The target is Migration and invasion enhancer 1. Its site combines a loop near the N-terminus, parts of two helices and a loop toward the C-terminus, and the binder is an antibody Fv.

Target sequence: MSGEPGPTSEAPPPGEIEPGSGVRIVVEYCEPCGFEATYLELASAVKEQYPGIEIESRLGGTGAFEIEINGQLVFSKLENGGFPYEKDLIEAIRRASNGEPLEKITNSRPPCVIL

Starting Fv: VH: EVQLVESGGGLVQPGGSLRLSCAASGFTFSRYAMNWVRQAPGKGLEWVGEIESKIHDGTTHYAESVKGRFTISRDDSKNSLYLQMNSLKTEDTAVYYCARTALYRSGGSPRLRALHPWGQGTTVTVSS VL: DIVMTQTPLSLSVTPGQPASISCKSSQSLVDSAGGNYLNWVLQKPGQSPQRLIYEASTRFSGVPDRFSGSGSGTDFTLKISRVEAEDVGVYYCMQSYGRFTFGQGTKLEIK

Modelled complex:
């Protein structure tokens, strides 16, 4: 009665992936610049929306706060001058998980406002 | 074994309503974005809309030609996709297919989208 | 909206001869990582559409090697090196850069 299922009925076709897998985020930031708190807040928001997502950090050069999704740069503080909005990063992750084109985030929140 | 089966097509008058269903099997339905695509008699394929997976809160997207009149929904507990069509017009006459958004790896990452599998289609005729 | 334009819209081919179908998009389908968001789809008579090619040139499993895709950016080509009777149907290019948009279709017939 119960035969073993055929390999093809359980194995994905070559090249096809299961949604929700294969999204990896790396944040490269300048630790001496004091950006760790910003990274941790951002990573916490990402993990809340995507439990179990791969997000990690690495040491960056002076002034860096650079975000890659699957090896593709999607945000650069060195280019934009500020920090990314959480909503824009969440949207970039949504696009990556859906297999949509990734585009750079060009909106940035300004440094702390001094009034 | 991955399979989609549409149902609910029929004859309806202009201004009327109709609800299509798509039953899915052979895959974890809740993880996939799902689509409706239609084909008018003698014409090409036209994408109607998409509903994203549960992880993205089932966000919907529509072709401009149906926005405000059609509503896509899903019931992951029943492995089912739905298309509610209201204010139907004669130009909505078509075979309606459901299709799954499949993801493919390129350069080590999920980067590309295709439609696979497709259902067999269900026919909607809007005529007085 | 990304508009996809196919030429020719109809093609009549003697069995064993090659066929070539052109598809042009109104904007580039290449992302910053170099991926081409173009698919080819076949609808055989009386059947649902079926996948042929993704990323412009990669055949899906089970697609005969006589089918080949090429091109990048805005210009794409599907070639069938030796047309067989089972190849009859309508061929669509489809972009997946935005949601989805299909070309008008190219009907392939056997002479």
């Amino acid at each position: 009665m119960s035969g073993e299922p055929g390999p093809t009925s359980e194995a994905p076709p070559p090249g096809e992936i299961e949604p929700g897998s294969g999204v990896r985020i790396v944040v490269e930031y300048c630790e001496p610049c004091g950006f760790e708190a910003t990274y941790l807040e951002l990573a916490s928001a990402v993990k809340e929306q995507y439990p179990g997502i791969e997000i990690e950090s690495r040491l960056g050069g002076t002034g860096a706060f650079e975000i890659e999704i699957n090896g593709q740069l999607v945000f650069s503080k060195l280019e934009n001058g500020g920090f990314p909005y959480e909503k824009d990063l969440i949207e970039a992750i949504r696009r990556a998980s859906n297999g949509e084109p990734l585009e750079k985030i060009t909106n940035s929140r300004p440094p702390c406002v001094i009034l | 074994e991955v399979q989609l089966v549409e149902s609910g097509g029929g004859l309806v008058q202009p201004g009327g309503s109709l609800r299509l269903s798509c039953a899915a099997s052979g895959f974890t339905f809740s993880r996939y974005a799902m689509n409706w695509v239609r084909q008018a008699p003698g014409k090409g394929l036209e994408w109607v809309g998409e509903i994203e997976s549960k992880i993205h809160d089932g966000t919907t997207h529509y072709a401009e030609s149906v926005k405000g009149r059609f509503t896509i929904s899903r019931d992951d507990s029943k492995n089912s996709l739905y298309l509610q069509m209201n204010s139907l017009k004669t130009e909505d006459t078509a075979v309606y297919y459901c299709a799954r958004t499949a993801l493919y790896r390129s350069g080590g990452s999920p980067r590309l989208r295709a439609l696979h599998p497709w259902g067999q289609g269900t026919t909607v005729t809007v005529s007085s | 909206d990304i508009v996809m334009t196919q030429t020719p819209l109809s093609l009549s081919v003697t069995p064993g001869q090659p066929a070539s179908i052109s598809c042009k998009s109104s904007q580039s389908l290449v992302d910053s990582a170099g991926g081409n968001y173009l698919n080819w789809v076949l609808q055989k008579p009386g059947q649902s559409p079926q996948r042929l090619i993704y990323e412009a040139s990669t055949r899906f499993s089970g697609v005969p090697d006589r089918f080949s895709g090429s091109g990048s950016g805005t210009d794409f080509t599907l070639k069938i090196s030796r047309v067989e009777a089972e190849d009859v149907g309508v061929y669509y290019c489809m972009q997946s850069y935005g949601r989805f948009t299909f070309g008008q279709g190219t009907k392939l017939e056997i002479k």

Every structure and binding outcome here comes from computation, not experiment. Numbering runs sequentially along each chain, without an antibody scheme. Binder residues are marked VH or VL, and unmarked residues belong to the target. The baseline is the best design so far, initially the starting Fv.

## Variant 1

VH Leu103Asn + VL Tyr37Asn replaces a leucine lying against Ile17, Pro19 and Asn98 and a tyrosine covering Glu100 and Pro101. The modeled complex suggests much looser binding. No reliable pose emerges, probably because small polar amides cannot supply the lost nonpolar surface.

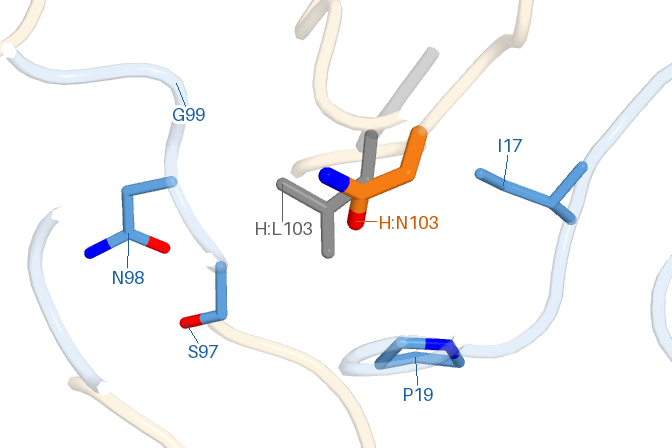
VH Leu103Asn, with the old side chain gray, the new one orange, and target residues including Ile17, Pro19 and Asn98 blue. The close-ups each come from a single predicted structure, whose polar contacts are dashed; some don't hold up in repeat predictions, and the text doesn't count them.

## Variant 2

VH Tyr32Thr + VH Leu103Gly changes both residues resting on Pro19. In silico, affinity should fall sharply. The binder has no dependable placement, and stripping the cover from Pro19 and Ile17 is a plausible cause, though neither swap is isolated.

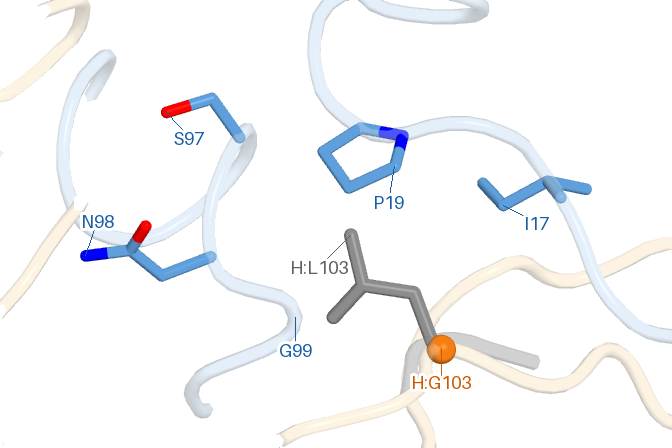
VH Leu103Gly, overlaid on the baseline pose beside Ile17, Pro19 and Asn98.

## Variant 3

VH His56Tyr + VH Tyr104His exchanges a histidine hydrogen-bonded to Tyr50, Ser97 and Asn98, and a tyrosine lying on Glu16. The pair is predicted to weaken binding. Both new rings still touch the target, but the histidine's hydrogen bonds vanish, as does the VL Arg99 salt bridge to Glu100. Packing alone may not satisfy this polar patch.

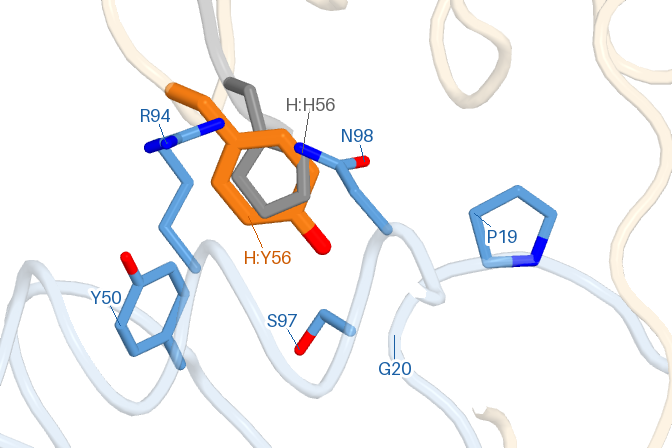
VH His56Tyr among Tyr50, Arg94, Ser97 and Asn98.

## Variant 4

VH Glu52Tyr + VH Arg113Lys alters a glutamate that pairs with Arg94 and hydrogen-bonds to Asn98, and an arginine lying along Asn98, Gly99 and Glu100. Modeling points to far looser binding. The new contacts are uncertain, but removing the charge opposite Arg94 is a likely cost.

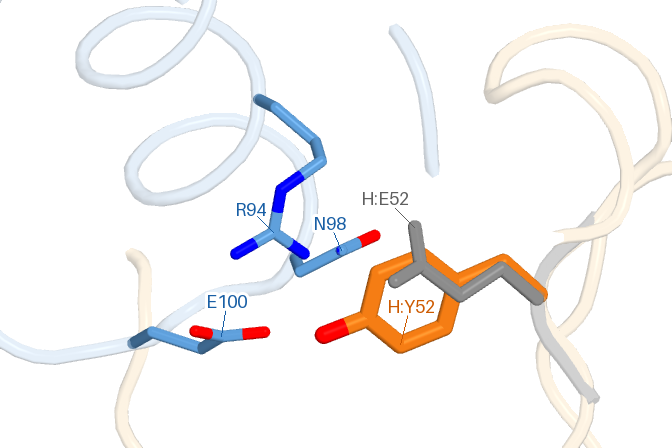
VH Glu52Tyr, overlaid on the baseline pose near Arg94, Asn98 and Glu100.

## Variant 5

VH Arg111Pro + VL Ser32Leu replaces an arginine that only grazes Gly99 and Glu100, and a serine hydrogen-bonded to Gln72. In silico, this should raise affinity, and both swaps enter the baseline. The proline settles against Ile17 and Gly22, the leucine meets Leu102 and Lys104, and VL Asp31 gains a hydrogen bond to the Leu102 backbone. Added nonpolar contact at both target loops seems to outweigh a few losses elsewhere.

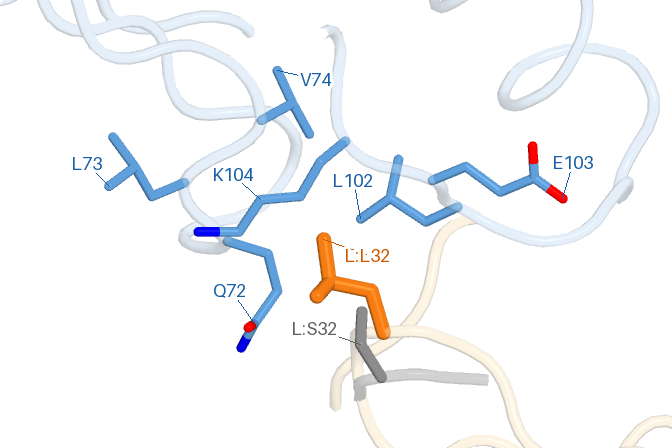
VL Ser32Leu beside Gln72, Val74, Leu102 and Lys104.

## Variant 6

VH Tyr104Phe + VL Tyr97Val changes one tyrosine against Gly15 and Glu16 and another against Pro101. Binding is predicted to weaken. Both replacements keep those partners, while Glu100 trades its salt bridge with VL Arg99 for one with VH Arg113. These contacts do not clearly explain the decline.

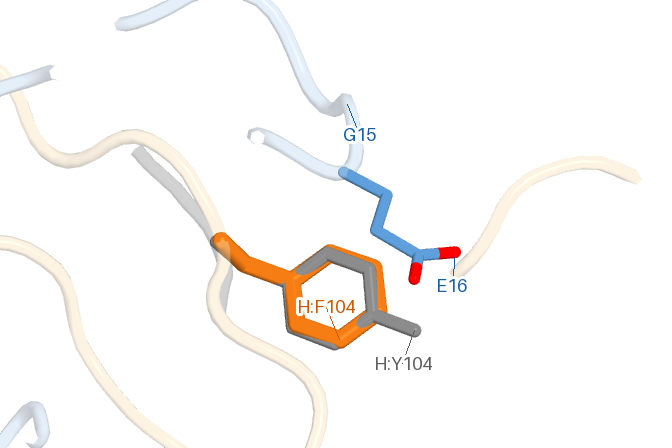
VH Tyr104Phe by Gly15 and Glu16, with the baseline binder overlaid on the variant's pose.

## Variant 7

VH Ala102Arg + VL Ala33Thr enlarges two alanines, the first just reaching Glu16 and the second resting on Gln72. The modeled complex suggests looser binding. The threonine stays on Gln72 and the arginine forms a salt bridge with Glu16, but VH Arg100 loses its own, and VH Leu103 leaves Pro19. The new charge apparently displaces an existing pairing and disturbs its neighbors.

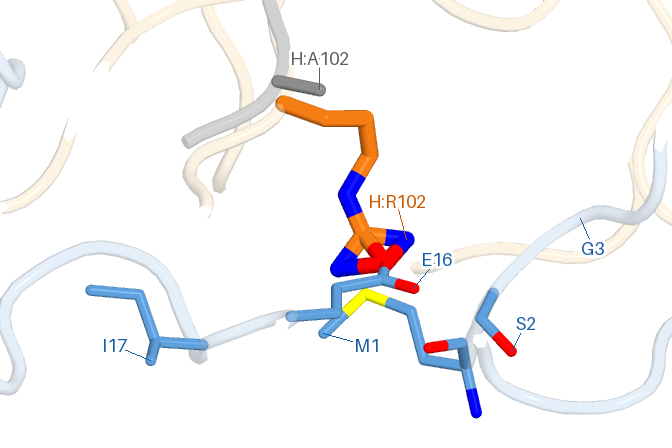
VH Ala102Arg near Glu16, Ile17 and the target's N-terminus.

## Variant 8

VH Pro111Asn + VL Tyr97Met swaps the proline on Ile17 and Gly22 and the tyrosine on Pro101. Computed affinity is about the same, so the baseline stays. The asparagine retains Ile17 and hydrogen-bonds to the Gly22 and Ala96 backbones, while methionine still covers Pro101. Each may be an adequate substitute, or their effects may cancel.

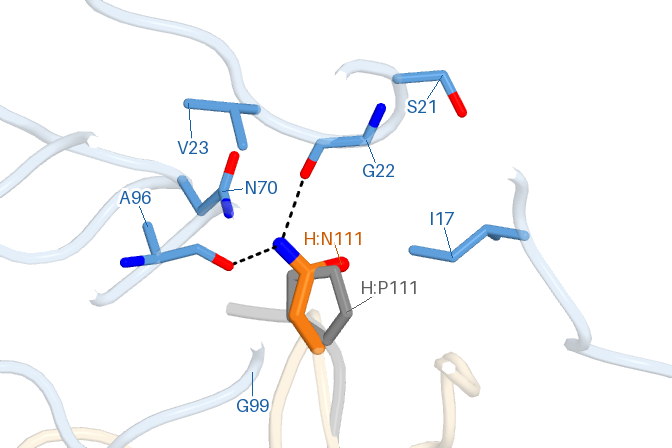
VH Pro111Asn among Ile17, Gly22 and Ala96.

## Variant 9

VL Asp31Tyr + VL Tyr97Trp changes two residues touching Pro101, of which the aspartate also bonds to the Leu102 backbone. The pair is predicted to weaken binding greatly. No trustworthy pose results, perhaps because two larger rings crowd Pro101 and the aspartate's bond is sacrificed.

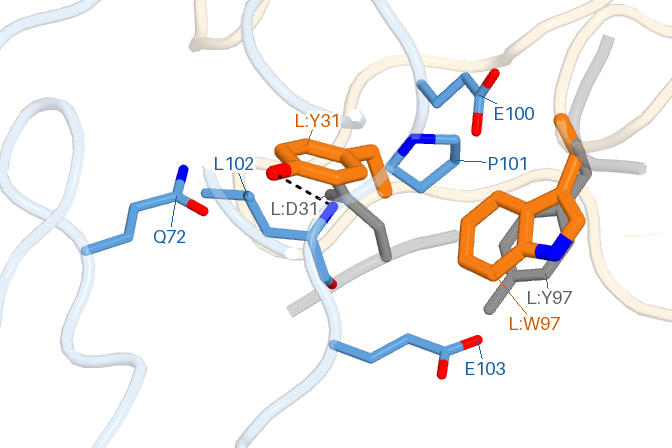
VL Asp31Tyr + VL Tyr97Trp around Glu100, Pro101 and Leu102.

## Variant 10

VH Ala102Asn + VL Tyr37Ile replaces the alanine near Glu16 and a tyrosine that covers Glu100 and Pro101 while bonding to the Glu100 backbone. Modeling suggests much looser binding. The geometry is unresolved, but isoleucine offers neither the ring nor the hydroxyl, which may matter here.

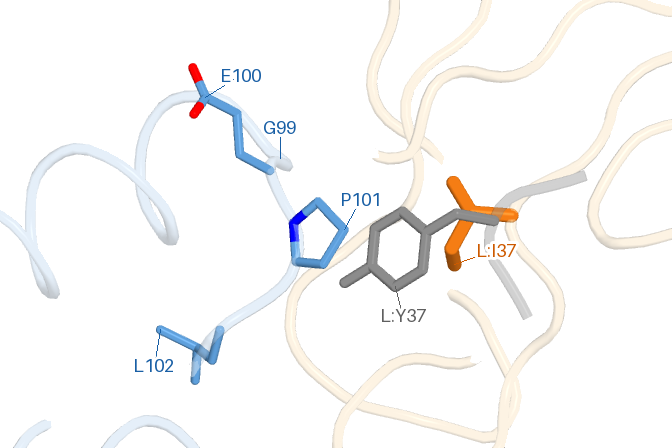
VL Tyr37Ile beside Gly99, Glu100 and Pro101.

## Variant 11

VH Tyr104Asn + VL Tyr97Ile revisits the tyrosine on Gly15 and Glu16 and the one on Pro101. In silico, affinity should drop steeply. The binder cannot be placed with confidence, and losing a broad ring at each target loop could be the reason.

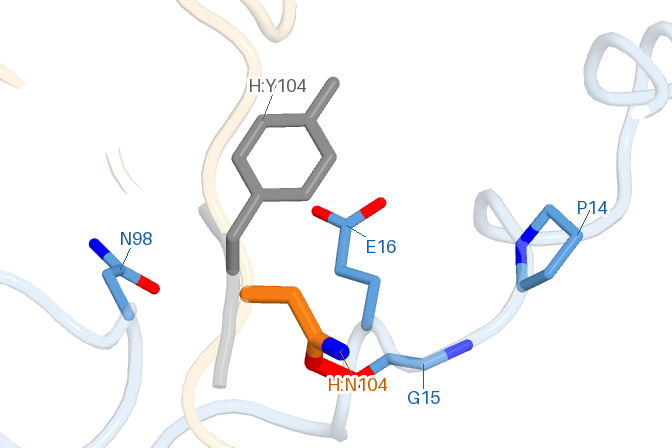
VH Tyr104Asn near Pro14, Gly15 and Glu16.

## Variant 12

VH Tyr32Arg + VL Ala33Gly alters the tyrosine on Pro19 and the alanine on Gln72. Predicted binding is essentially unchanged, and neither swap is kept. The arginine holds Pro19, forms salt bridges with Glu16 and Glu18, and bonds to the Ile17 backbone. However, glycine scarcely reaches Gln72, and VH Arg105 loses its backbone bond to Gly15, so gains and losses may balance.

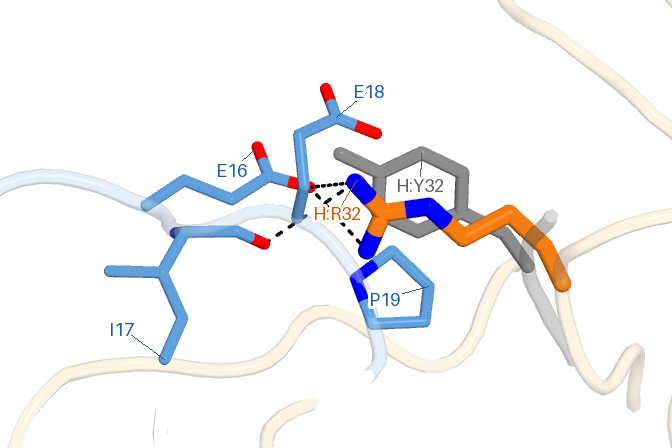
VH Tyr32Arg alongside Glu16, Ile17, Glu18 and Pro19.

## Variant 13

VH His56Tyr + VL Tyr37Lys replaces the histidine bonded to Tyr50, Ser97 and Asn98 and the tyrosine on Glu100 and Pro101. The modeled complex suggests looser binding. The new tyrosine packs without hydrogen bonding, and the lysine only brushes Gly99 and Pro101. Lost hydrogen bonds at both positions probably contribute.

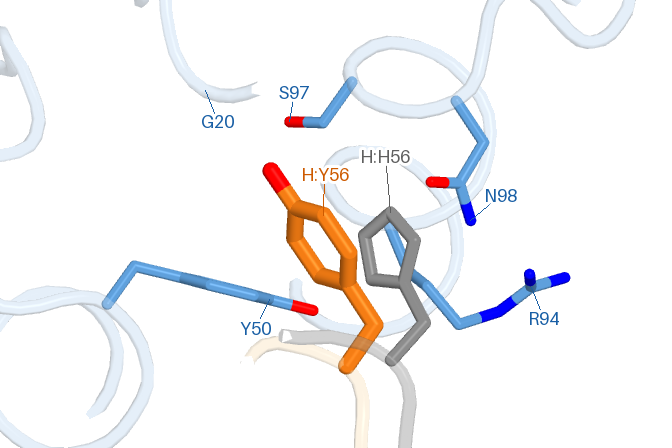
VH His56Tyr facing Tyr50, Arg94, Ser97 and Asn98.

## Variant 14

VH Ser53Ala + VH Gly108Ser changes a serine with no lasting target contact and a glycine that skims Asn70. In silico, affinity should rise, and both swaps join the baseline. The contacts remain as they were and do not explain the gain, though an effect on loop shape is possible.

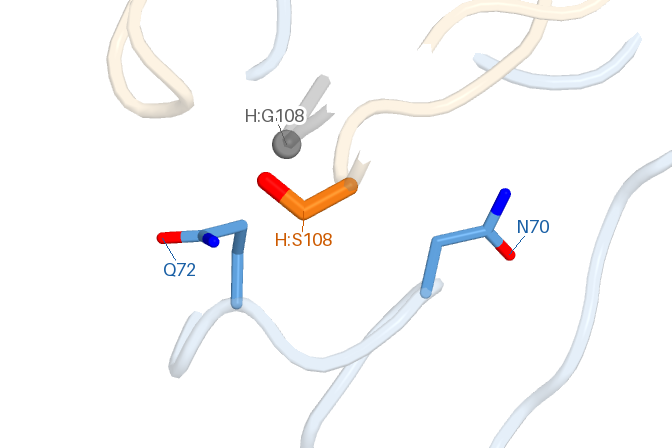
VH Gly108Ser near Asn70 and Gln72.

## Variant 15

VH Tyr104Arg + VL Leu32Glu puts charges in place of the tyrosine on Gly15 and Glu16 and the leucine on Leu102, Glu103 and Lys104. Binding is predicted to weaken greatly. The arginine keeps only Gly15, and the glutamate keeps only Lys104, bonding to its backbone. The pose shifts, and VH Leu103 no longer packs against Ile17. Nearby opposite charges apparently cannot make up for lost fit.

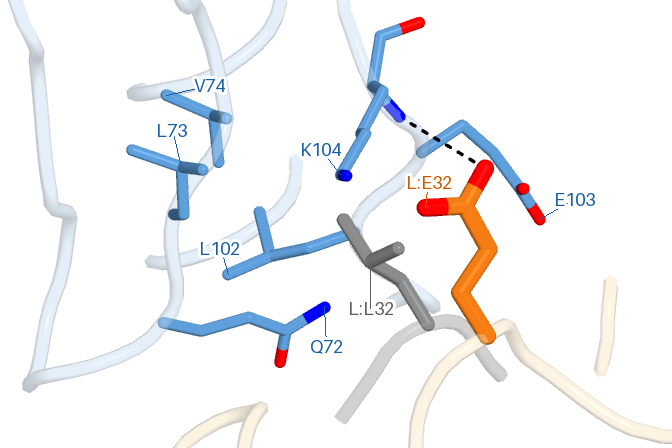
VL Leu32Glu beside Leu102, Glu103 and Lys104.

## Variant 16

VH Ala33Asn + VH Arg105Gln changes an alanine with no steady partner and an arginine that lies on Ile17 and pairs backbones with Gly15. The modeled complex suggests tighter binding, and both swaps are kept. The asparagine hydrogen-bonds to Asn98, while the glutamine preserves the arginine's contacts and adds a bond to the Gly22 backbone. Either amide may help by reaching another polar partner.

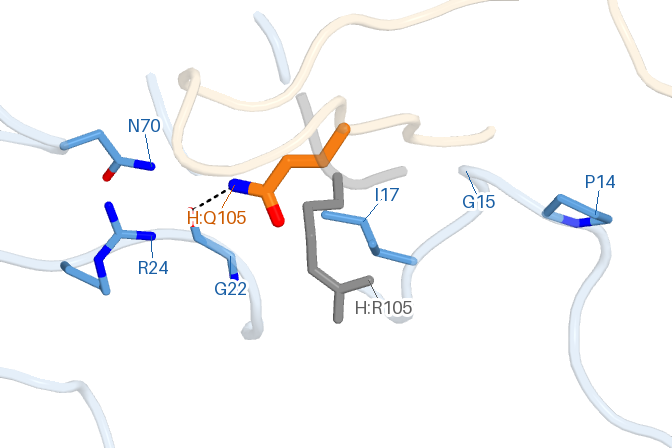
VH Arg105Gln among Gly15, Ile17 and Gly22.

## The best design and what the target wants

Variant 16 is the best overall, with predicted binding far better than the start. It carries VH Ala33Asn + VH Ser53Ala + VH Arg105Gln + VH Gly108Ser + VH Arg111Pro + VL Ser32Leu.

Final Fv: VH: EVQLVESGGGLVQPGGSLRLSCAASGFTFSRYNMNWVRQAPGKGLEWVGEIEAKIHDGTTHYAESVKGRFTISRDDSKNSLYLQMNSLKTEDTAVYYCARTALYQSGSSPPLRALHPWGQGTTVTVSS VL: DIVMTQTPLSLSVTPGQPASISCKSSQSLVDLAGGNYLNWVLQKPGQSPQRLIYEASTRFSGVPDRFSGSGSGTDFTLKISRVEAEDVGVYYCMQSYGRFTFGQGTKLEIK

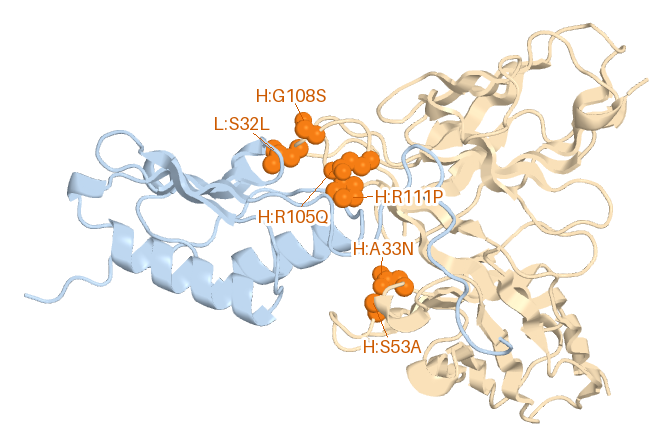
The final complex, with the target pale blue, the binder pale orange and side chains that differ from the start as orange spheres.

All swaps come in pairs, so preferences at single positions are inferences. At the target's N-terminal loop, the predictions favor backbone pairing through VH Leu103 and VH Gln105, supported by the leucine's nonpolar side chain, the ring of VH Tyr104 and a compact residue such as VH Pro111 on Ile17. They favor keeping VH Ala102 small while VH Arg100 pairs with Glu16.

At the helices, they favor polar partners: VH Glu52 opposite Arg94, VH His56 bonding to Tyr50 and Asn98, and VH Asn33 reaching Asn98. Around Pro101 and Leu102, they favor VL Tyr37 and VL Asp31 for backbone hydrogen bonds, nonpolar VL Leu32, and tyrosine or possibly methionine at VL 97.

The predictions argue against shrinking VH Leu103, replacing VH Tyr104 or VL Tyr37, putting tyrosine at VH 52 or VH 56, crowding Pro101, and trading close packing for charge.